# Designing a nanobody against a Pseudomonas toxin

The target, a Pseudomonas toxin: MDALFIELPAFQKHRDDYLDEDLFLSFQLELLKNPEAGDLIEETGGLRKIRFCDQRRGKGKRSGLRIIYYWWSGFDQFWLFTVYSKSDQDDLTPAQRKLFRQTLDRELNTRTHYET

The starting nanobody, numbered sequentially: QVQLAESGGGLVQAGGSLRLSCAASGRISEFKLMGWFRQAPGKERDFVAGIGRNPALTYYADSVKGRFTITRDNYKNTLYLQMDSLKPEDTAVYYCKGFQPNRSLGKSYGVWGQGTLVTVSS

Predicted structure:
Amino acid sequence: MDALFIELPAFQKHRDDYLDEDLFLSFQLELLKNPEAGDLIEETGGLRKIRFCDQRRGKGKRSGLRIIYYWWSGFDQFWLFTVYSKSDQDDLTPAQRKLFRQTLDRELNTRTHYET
Amino acid sequence: QVQLAESGGGLVQAGGSLRLSCAASGRISEFKLMGWFRQAPGKERDFVAGIGRNPALTYYADSVKGRFTITRDNYKNTLYLQMDSLKPEDTAVYYCKGFQPNRSLGKSYGVWGQGTLVTVSS
């Protein structure tokens, strides 16, 4: 099992809008400390939302971040789905939960056939 | 690929100290994120401490916070774990891990060392 963190396309697209390298590393360390730190999101098949704050900035619209991720415990992998600011959105909409569920199911099918 | 090798394990009495080292065969600066993990007999491998590119960016498991200190020295190509006030429950094989990012693939790959045994007697 070589990959530990996998960024899905939405996360890759938005990462630089919200996370500099040091902030991203601090987020990765928090997940390594506690993979289940995020709250489970209903109807997504196991996605989690973790609240994260750039304490070096203190204030401004990026102080409250949300990262959606999946912890694939059988393979010790984190799948990073997206990142956004609290000021833009707090909870996923039902449509977003449905879309993320479908994305998760597709990724599990693909990777289960290759990872075994 | 860069290889990692741990050293400094051994037998120590409770309350004692050890310093673990993790040497890299290549440039340790290629690892933007590094950490120490441990595996006690019959248990899963657990996070102990992590460090970022900025050496002030450190994280610790609650069970070791205040007792252990992670550092990295990119010039000496070495990651360290200073372990103070050791307890019998700290007995485990300790592994270092480096994380190599691949930005174009959106992945971060882990590289493990071979492990070094730490035994803390009561």

Every structure and binding change here is a computer prediction, not an observation.

## The CDR loops

Problem: Would the binder swaps R53S, F99A and G110H disrupt binding to the target?

Solution: Yes, predicted binding suffers badly. Beforehand, R53 forms salt bridges with target E21 and D22, F99 rests on target L4, F5 and L32, and G110 hydrogen-bonds to target D2, backbone to backbone. The variant cannot be placed reliably. Losing both charge pairing and hydrophobic bulk is a plausible cause.

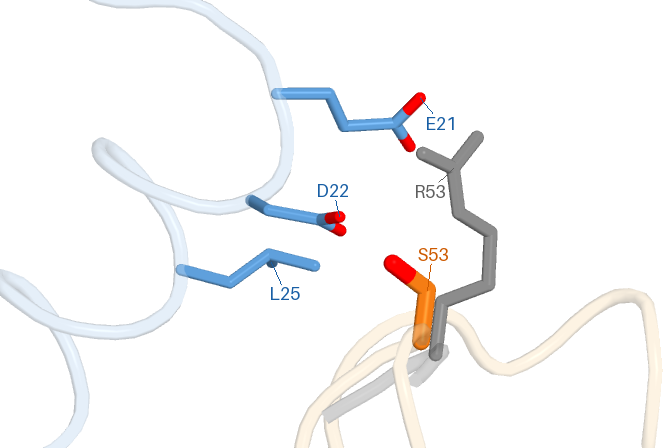
R53S, overlaid on the earlier pose near target E21, D22 and L25, with the old side chain gray, the new one orange and target residues blue. Dashes in these pictures mark polar contacts in a single prediction; the text goes by what most predictions agree on, which may be fewer bonds.

Problem: Do K32N and L57S hurt or help the starting design?

Solution: They are predicted to hurt. In CDR1, N32 only grazes target L25, which K32 lay against. In CDR2, L57 covered target L25, S26 and L29, while S57 finds no lasting contact. Serine is probably too small and polar for this greasy helix face.

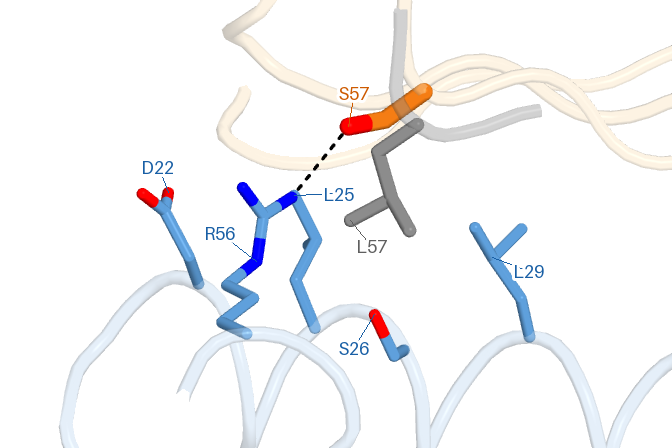
L57S beside target D22, L25, S26 and L29.

Problem: Is the K32N, K107G variant a poorer binder than the starting design?

Solution: Yes, its predicted binding is poorer. N32 keeps contact with target L25, but glycine at CDR3 position 107 gives up lysine's packing against target I6. Binder R53 also loses its salt bridge to target D22. Glycine may loosen the loop, though this trial cannot separate the swaps.

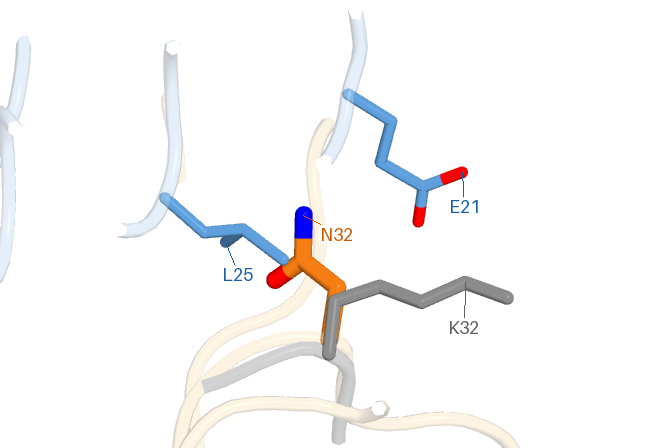
K32N beside target E21 and L25.

## The target's first strand and nearby helices

Problem: Would S108T in CDR3 disrupt binding?

Solution: No, it enhances predicted binding and is carried forward. Like serine, T108 pairs its backbone with target L4 and F5 and leans on F5, but it adds a hydrogen bond to target Q28. Threonine's branched side chain suits strands and may hold its hydroxyl in a useful position.

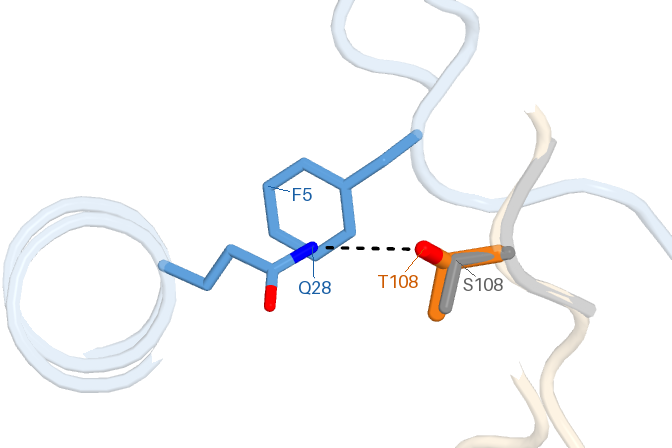
S108T beside target F5 and Q28.

Problem: Do K32N, L33I and K107V hurt or help the best design so far?

Solution: They help in the prediction, and all are kept. N32 stays against target L25, although lysine's salt bridge to target E21 goes. I33 covers target L25, Q28 and L29 as leucine did. V107 meets target A3 and removes a positive charge near target R111. Less repulsion and a strand-friendly valine could explain the gain, but no swap is isolated.

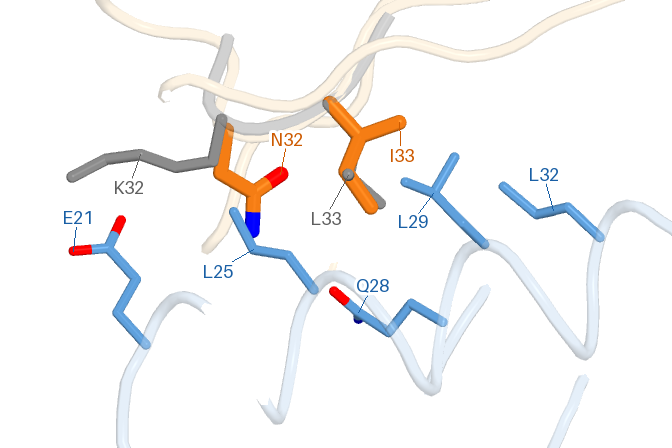
L33I and K32N beside target E21, L25, Q28, L29 and L32.

Problem: Is the G106Y, G110Y variant a poorer binder than the best design so far?

Solution: Yes, it is predicted to be poorer. Both CDR3 tyrosines retain the glycines' backbone hydrogen bonds. Y106 adds packing against target E7 and Q12, and Y110 against target D2, A3 and L4. Binder Q1 and R103 lose packing on target M1 and R15, respectively, but the contacts offer no clear explanation.

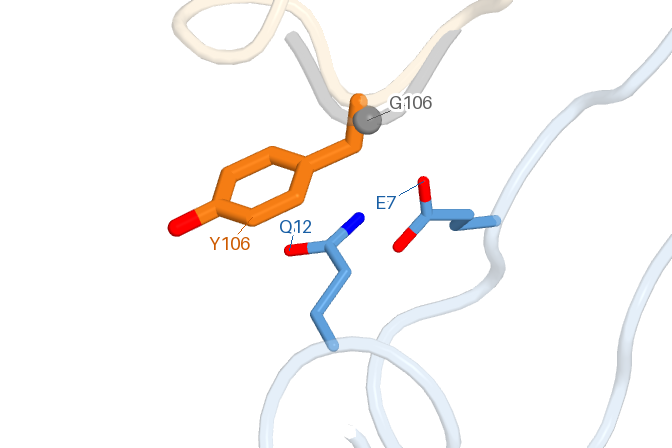
G106Y beside target E7 and Q12.

Problem: Would I33V, R103F and S104Q disrupt binding?

Solution: Yes, predicted binding falls sharply. The shorter V33 no longer reaches target Q28. In CDR3, F103 loses arginine's salt bridge to target D16 and its packing along target R15, while position 104 still only brushes target Q12. An uncharged ring seems a poor substitute at this charged patch.

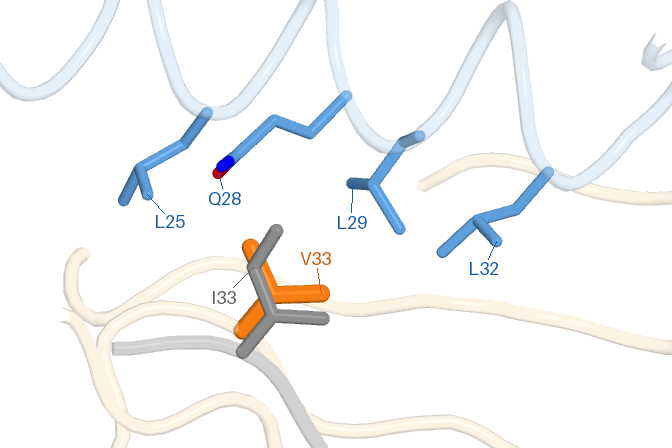
I33V beside target L25, Q28, L29 and L32.

Problem: Do N32G, S104G and T108S hurt or help?

Solution: They hurt predicted binding severely. None of the new residues holds a stable contact, so position 32 leaves target L25 and position 108 loses target L4, F5 and Q28. Serine paired with the strand in the starting design, which suggests that flexibility from the new glycines contributes.

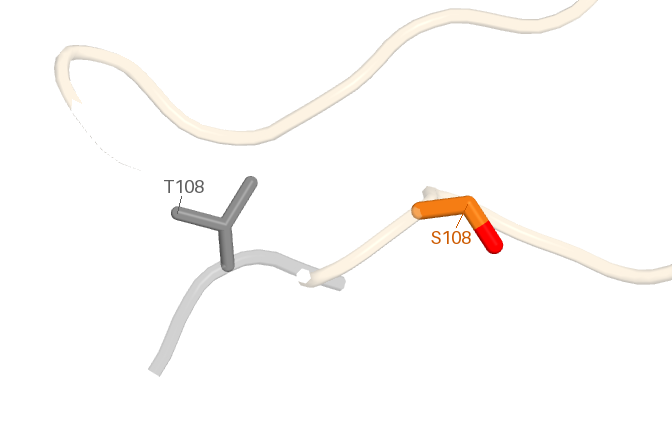
T108S, with the old binder overlaid on the new pose and no target residue near enough to draw.

Problem: Is the R103D, G106D, G110R variant a poorer binder than the best design so far?

Solution: Yes, far poorer by prediction. No dependable pose emerges. In the earlier arrangement, D103 would bring a negative charge to arginine's partner, target D16, and D106 would bring another beside target E7. Repulsion is a reasonable guess.

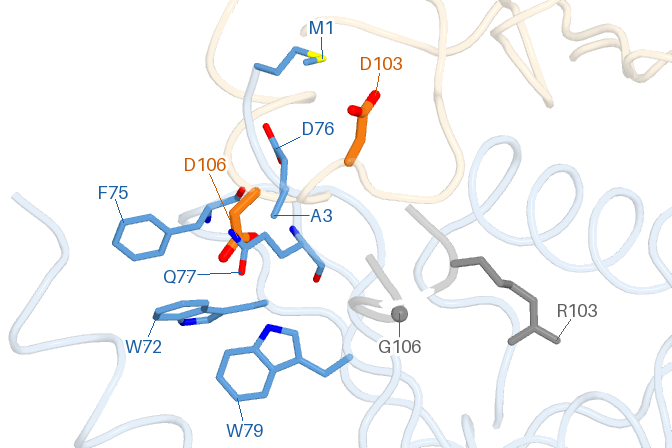
R103D and G106D, overlaid on the earlier pose, with target M1, A3, W72, F75, D76, Q77 and W79.

Problem: Would G52V, F99L and G110W disrupt binding?

Solution: Yes, the predicted loss is large. CDR2 position 52 remains at the fringe of target L25 and L29. L99 retains target L4 but, unlike phenylalanine, misses L32. W110 keeps its backbone bond and adds contact with target L4, while framework F47 loses target L32 and K33. The hydrophobic center appears to loosen.

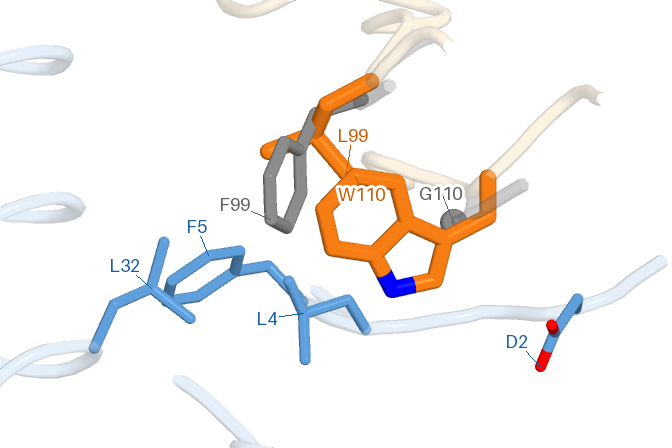
G110W and F99L beside target D2, L4, F5 and L32.

## The helix face and the target's N-terminus

Problem: Do L57F and G110Y hurt or help?

Solution: They are predicted to hurt. F57 lies against target D22 and L25, giving up leucine's contacts with S26 and L29. Y110 again adds packing on target D2, A3 and L4. Either swap could be responsible, though both variants containing Y110 have lost ground.

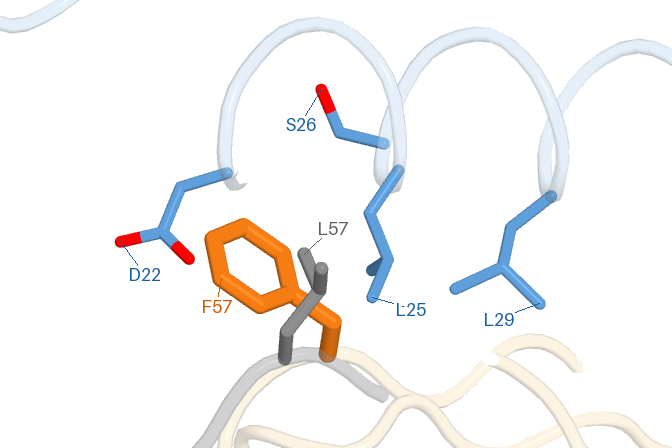
L57F beside target D22, L25, S26 and L29.

Problem: Is the I33T, L57I, Y109F variant a poorer binder than the best design so far?

Solution: Yes, its predicted binding is much poorer. T33 keeps target L29 but loses L25 and Q28, and I57 trades target L25, S26 and L29 for D22. In CDR3, F109 matches tyrosine's contacts with target M1, D2 and A3. Thinner coverage of the helix is the likelier cause.

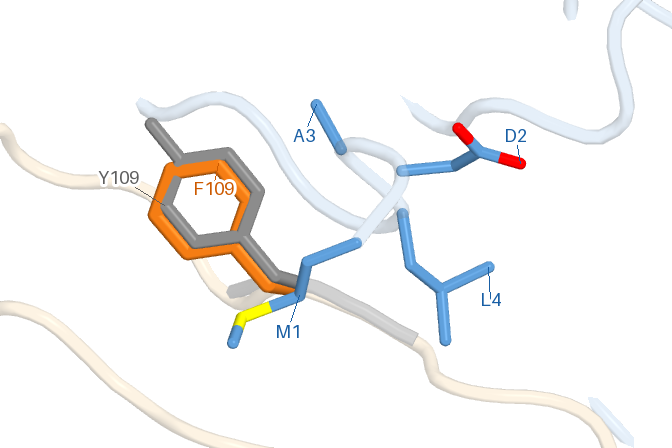
Y109F beside target M1, D2, A3 and L4.

Problem: Would L57F and Y59R in CDR2 disrupt binding?

Solution: No, they improve predicted binding and are carried forward. F57 leaves target L25 and L29 to rest on D22 and S26. Like tyrosine, R59 touches target L29 and hydrogen-bonds to S26, but it turns packing against E30 into a salt bridge. Binder N32 and N54 gain hydrogen bonds to target Q28 and D22, respectively. Arginine plausibly suits this acidic helix, although it is never tested without F57.

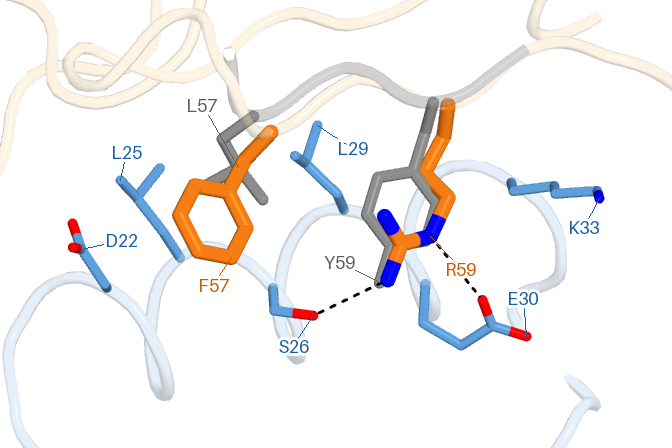
L57F and Y59R beside target D22, L25, S26, L29, E30 and K33.

## CDR3 along the strand and beyond

Problem: Does V107F hurt or help the best design so far?

Solution: It hurts predicted binding. Valine sits against target A3, whereas phenylalanine contacts I6 instead. A compact, branched side chain may fit this strand pairing better than a ring.

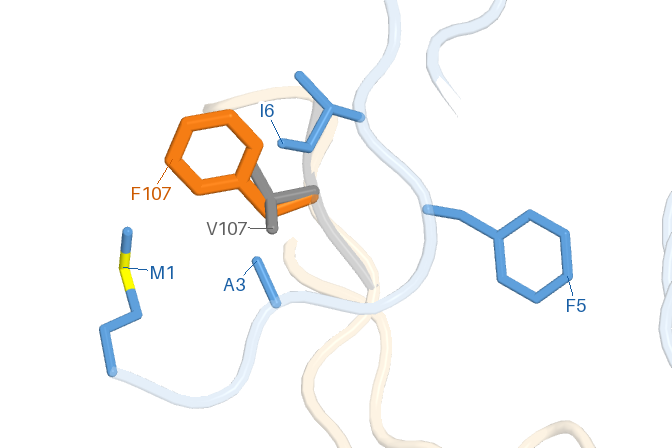
V107F beside target M1, A3, F5 and I6.

Problem: Is the G110H variant a poorer binder than the best design so far?

Solution: Yes, it is computed to be poorer. H110 keeps the backbone bond to target D2 and adds packing on D2 and L4, so lost contacts do not explain the result. The loop may prefer a backbone shape that glycine adopts more easily, consistent with every variant at this position faring worse.

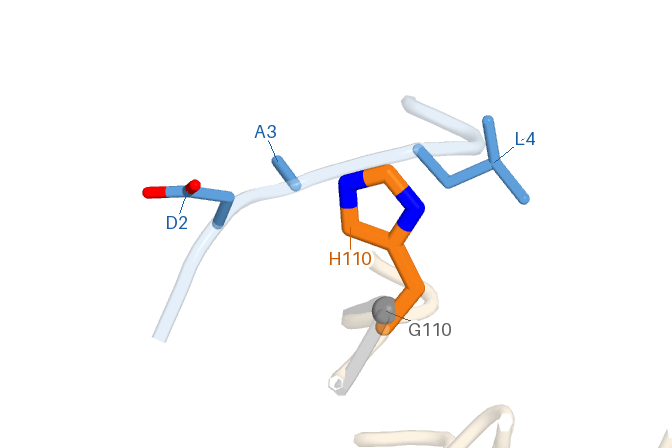
G110H beside target D2, A3 and L4.

Problem: Would F99I and R103Y disrupt binding?

Solution: Yes, predicted binding drops steeply. The variant has no trustworthy pose. The swaps remove the ring spanning target L4 and L32 and the charge paired with target D16 and E21, and either loss could matter.

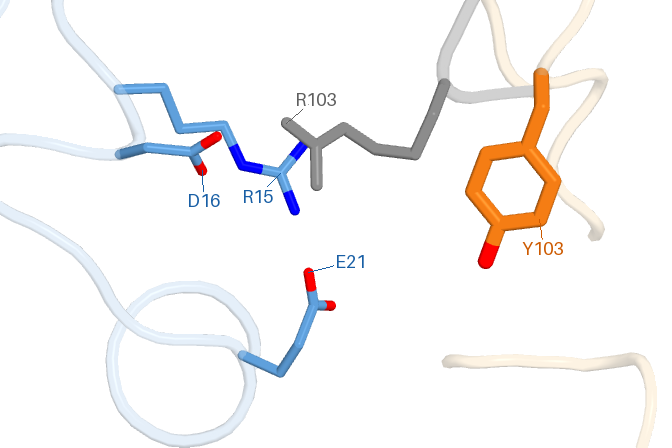
R103Y, overlaid on the earlier pose near target R15, D16 and E21.

## What this target wants

The best design overall carries K32N, L33I, L57F, Y59R, K107V and S108T. It is predicted to bind far better than the start, with a confidently modelled interface.

Its sequence: QVQLAESGGGLVQAGGSLRLSCAASGRISEFNIMGWFRQAPGKERDFVAGIGRNPAFTRYADSVKGRFTITRDNYKNTLYLQMDSLKPEDTAVYYCKGFQPNRSLGVTYGVWGQGTLVTVSS

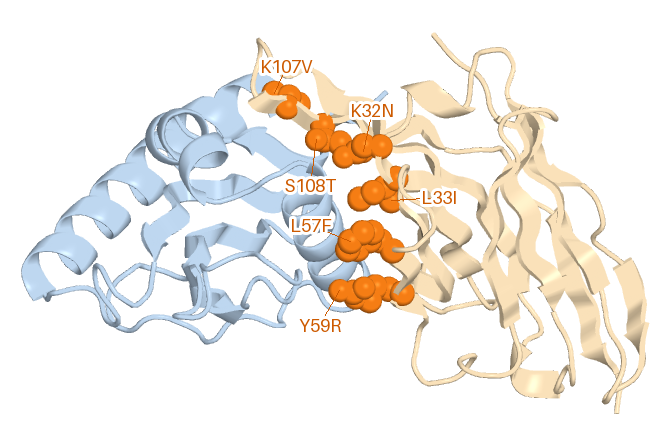
The final complex, with the target pale blue, the binder pale orange and changed side chains as orange spheres.

The predictions favor a CDR3 that pairs with the target's first strand through the backbones of binder G106, T108 and G110. Threonine at 108 also reaches target Q28, valine beats phenylalanine at 107, and Y109 covers the target's N-terminus.

They also favor hydrophobic bulk at binder I33, F47 and F99, covering target L4, L25, L29 and L32. Around that center, positive charges meet the target's acids: binder R103 with D16 and E21, and binder R59, accompanied by F57, with E30. Binder D62 pairs with target K33.

The predictions argue against bulky side chains at 110, where added contacts bring no benefit. Combinations that introduce glycines, shrink 33 or 99, or remove the charge at 103 also fare poorly, though those swaps are never tested alone.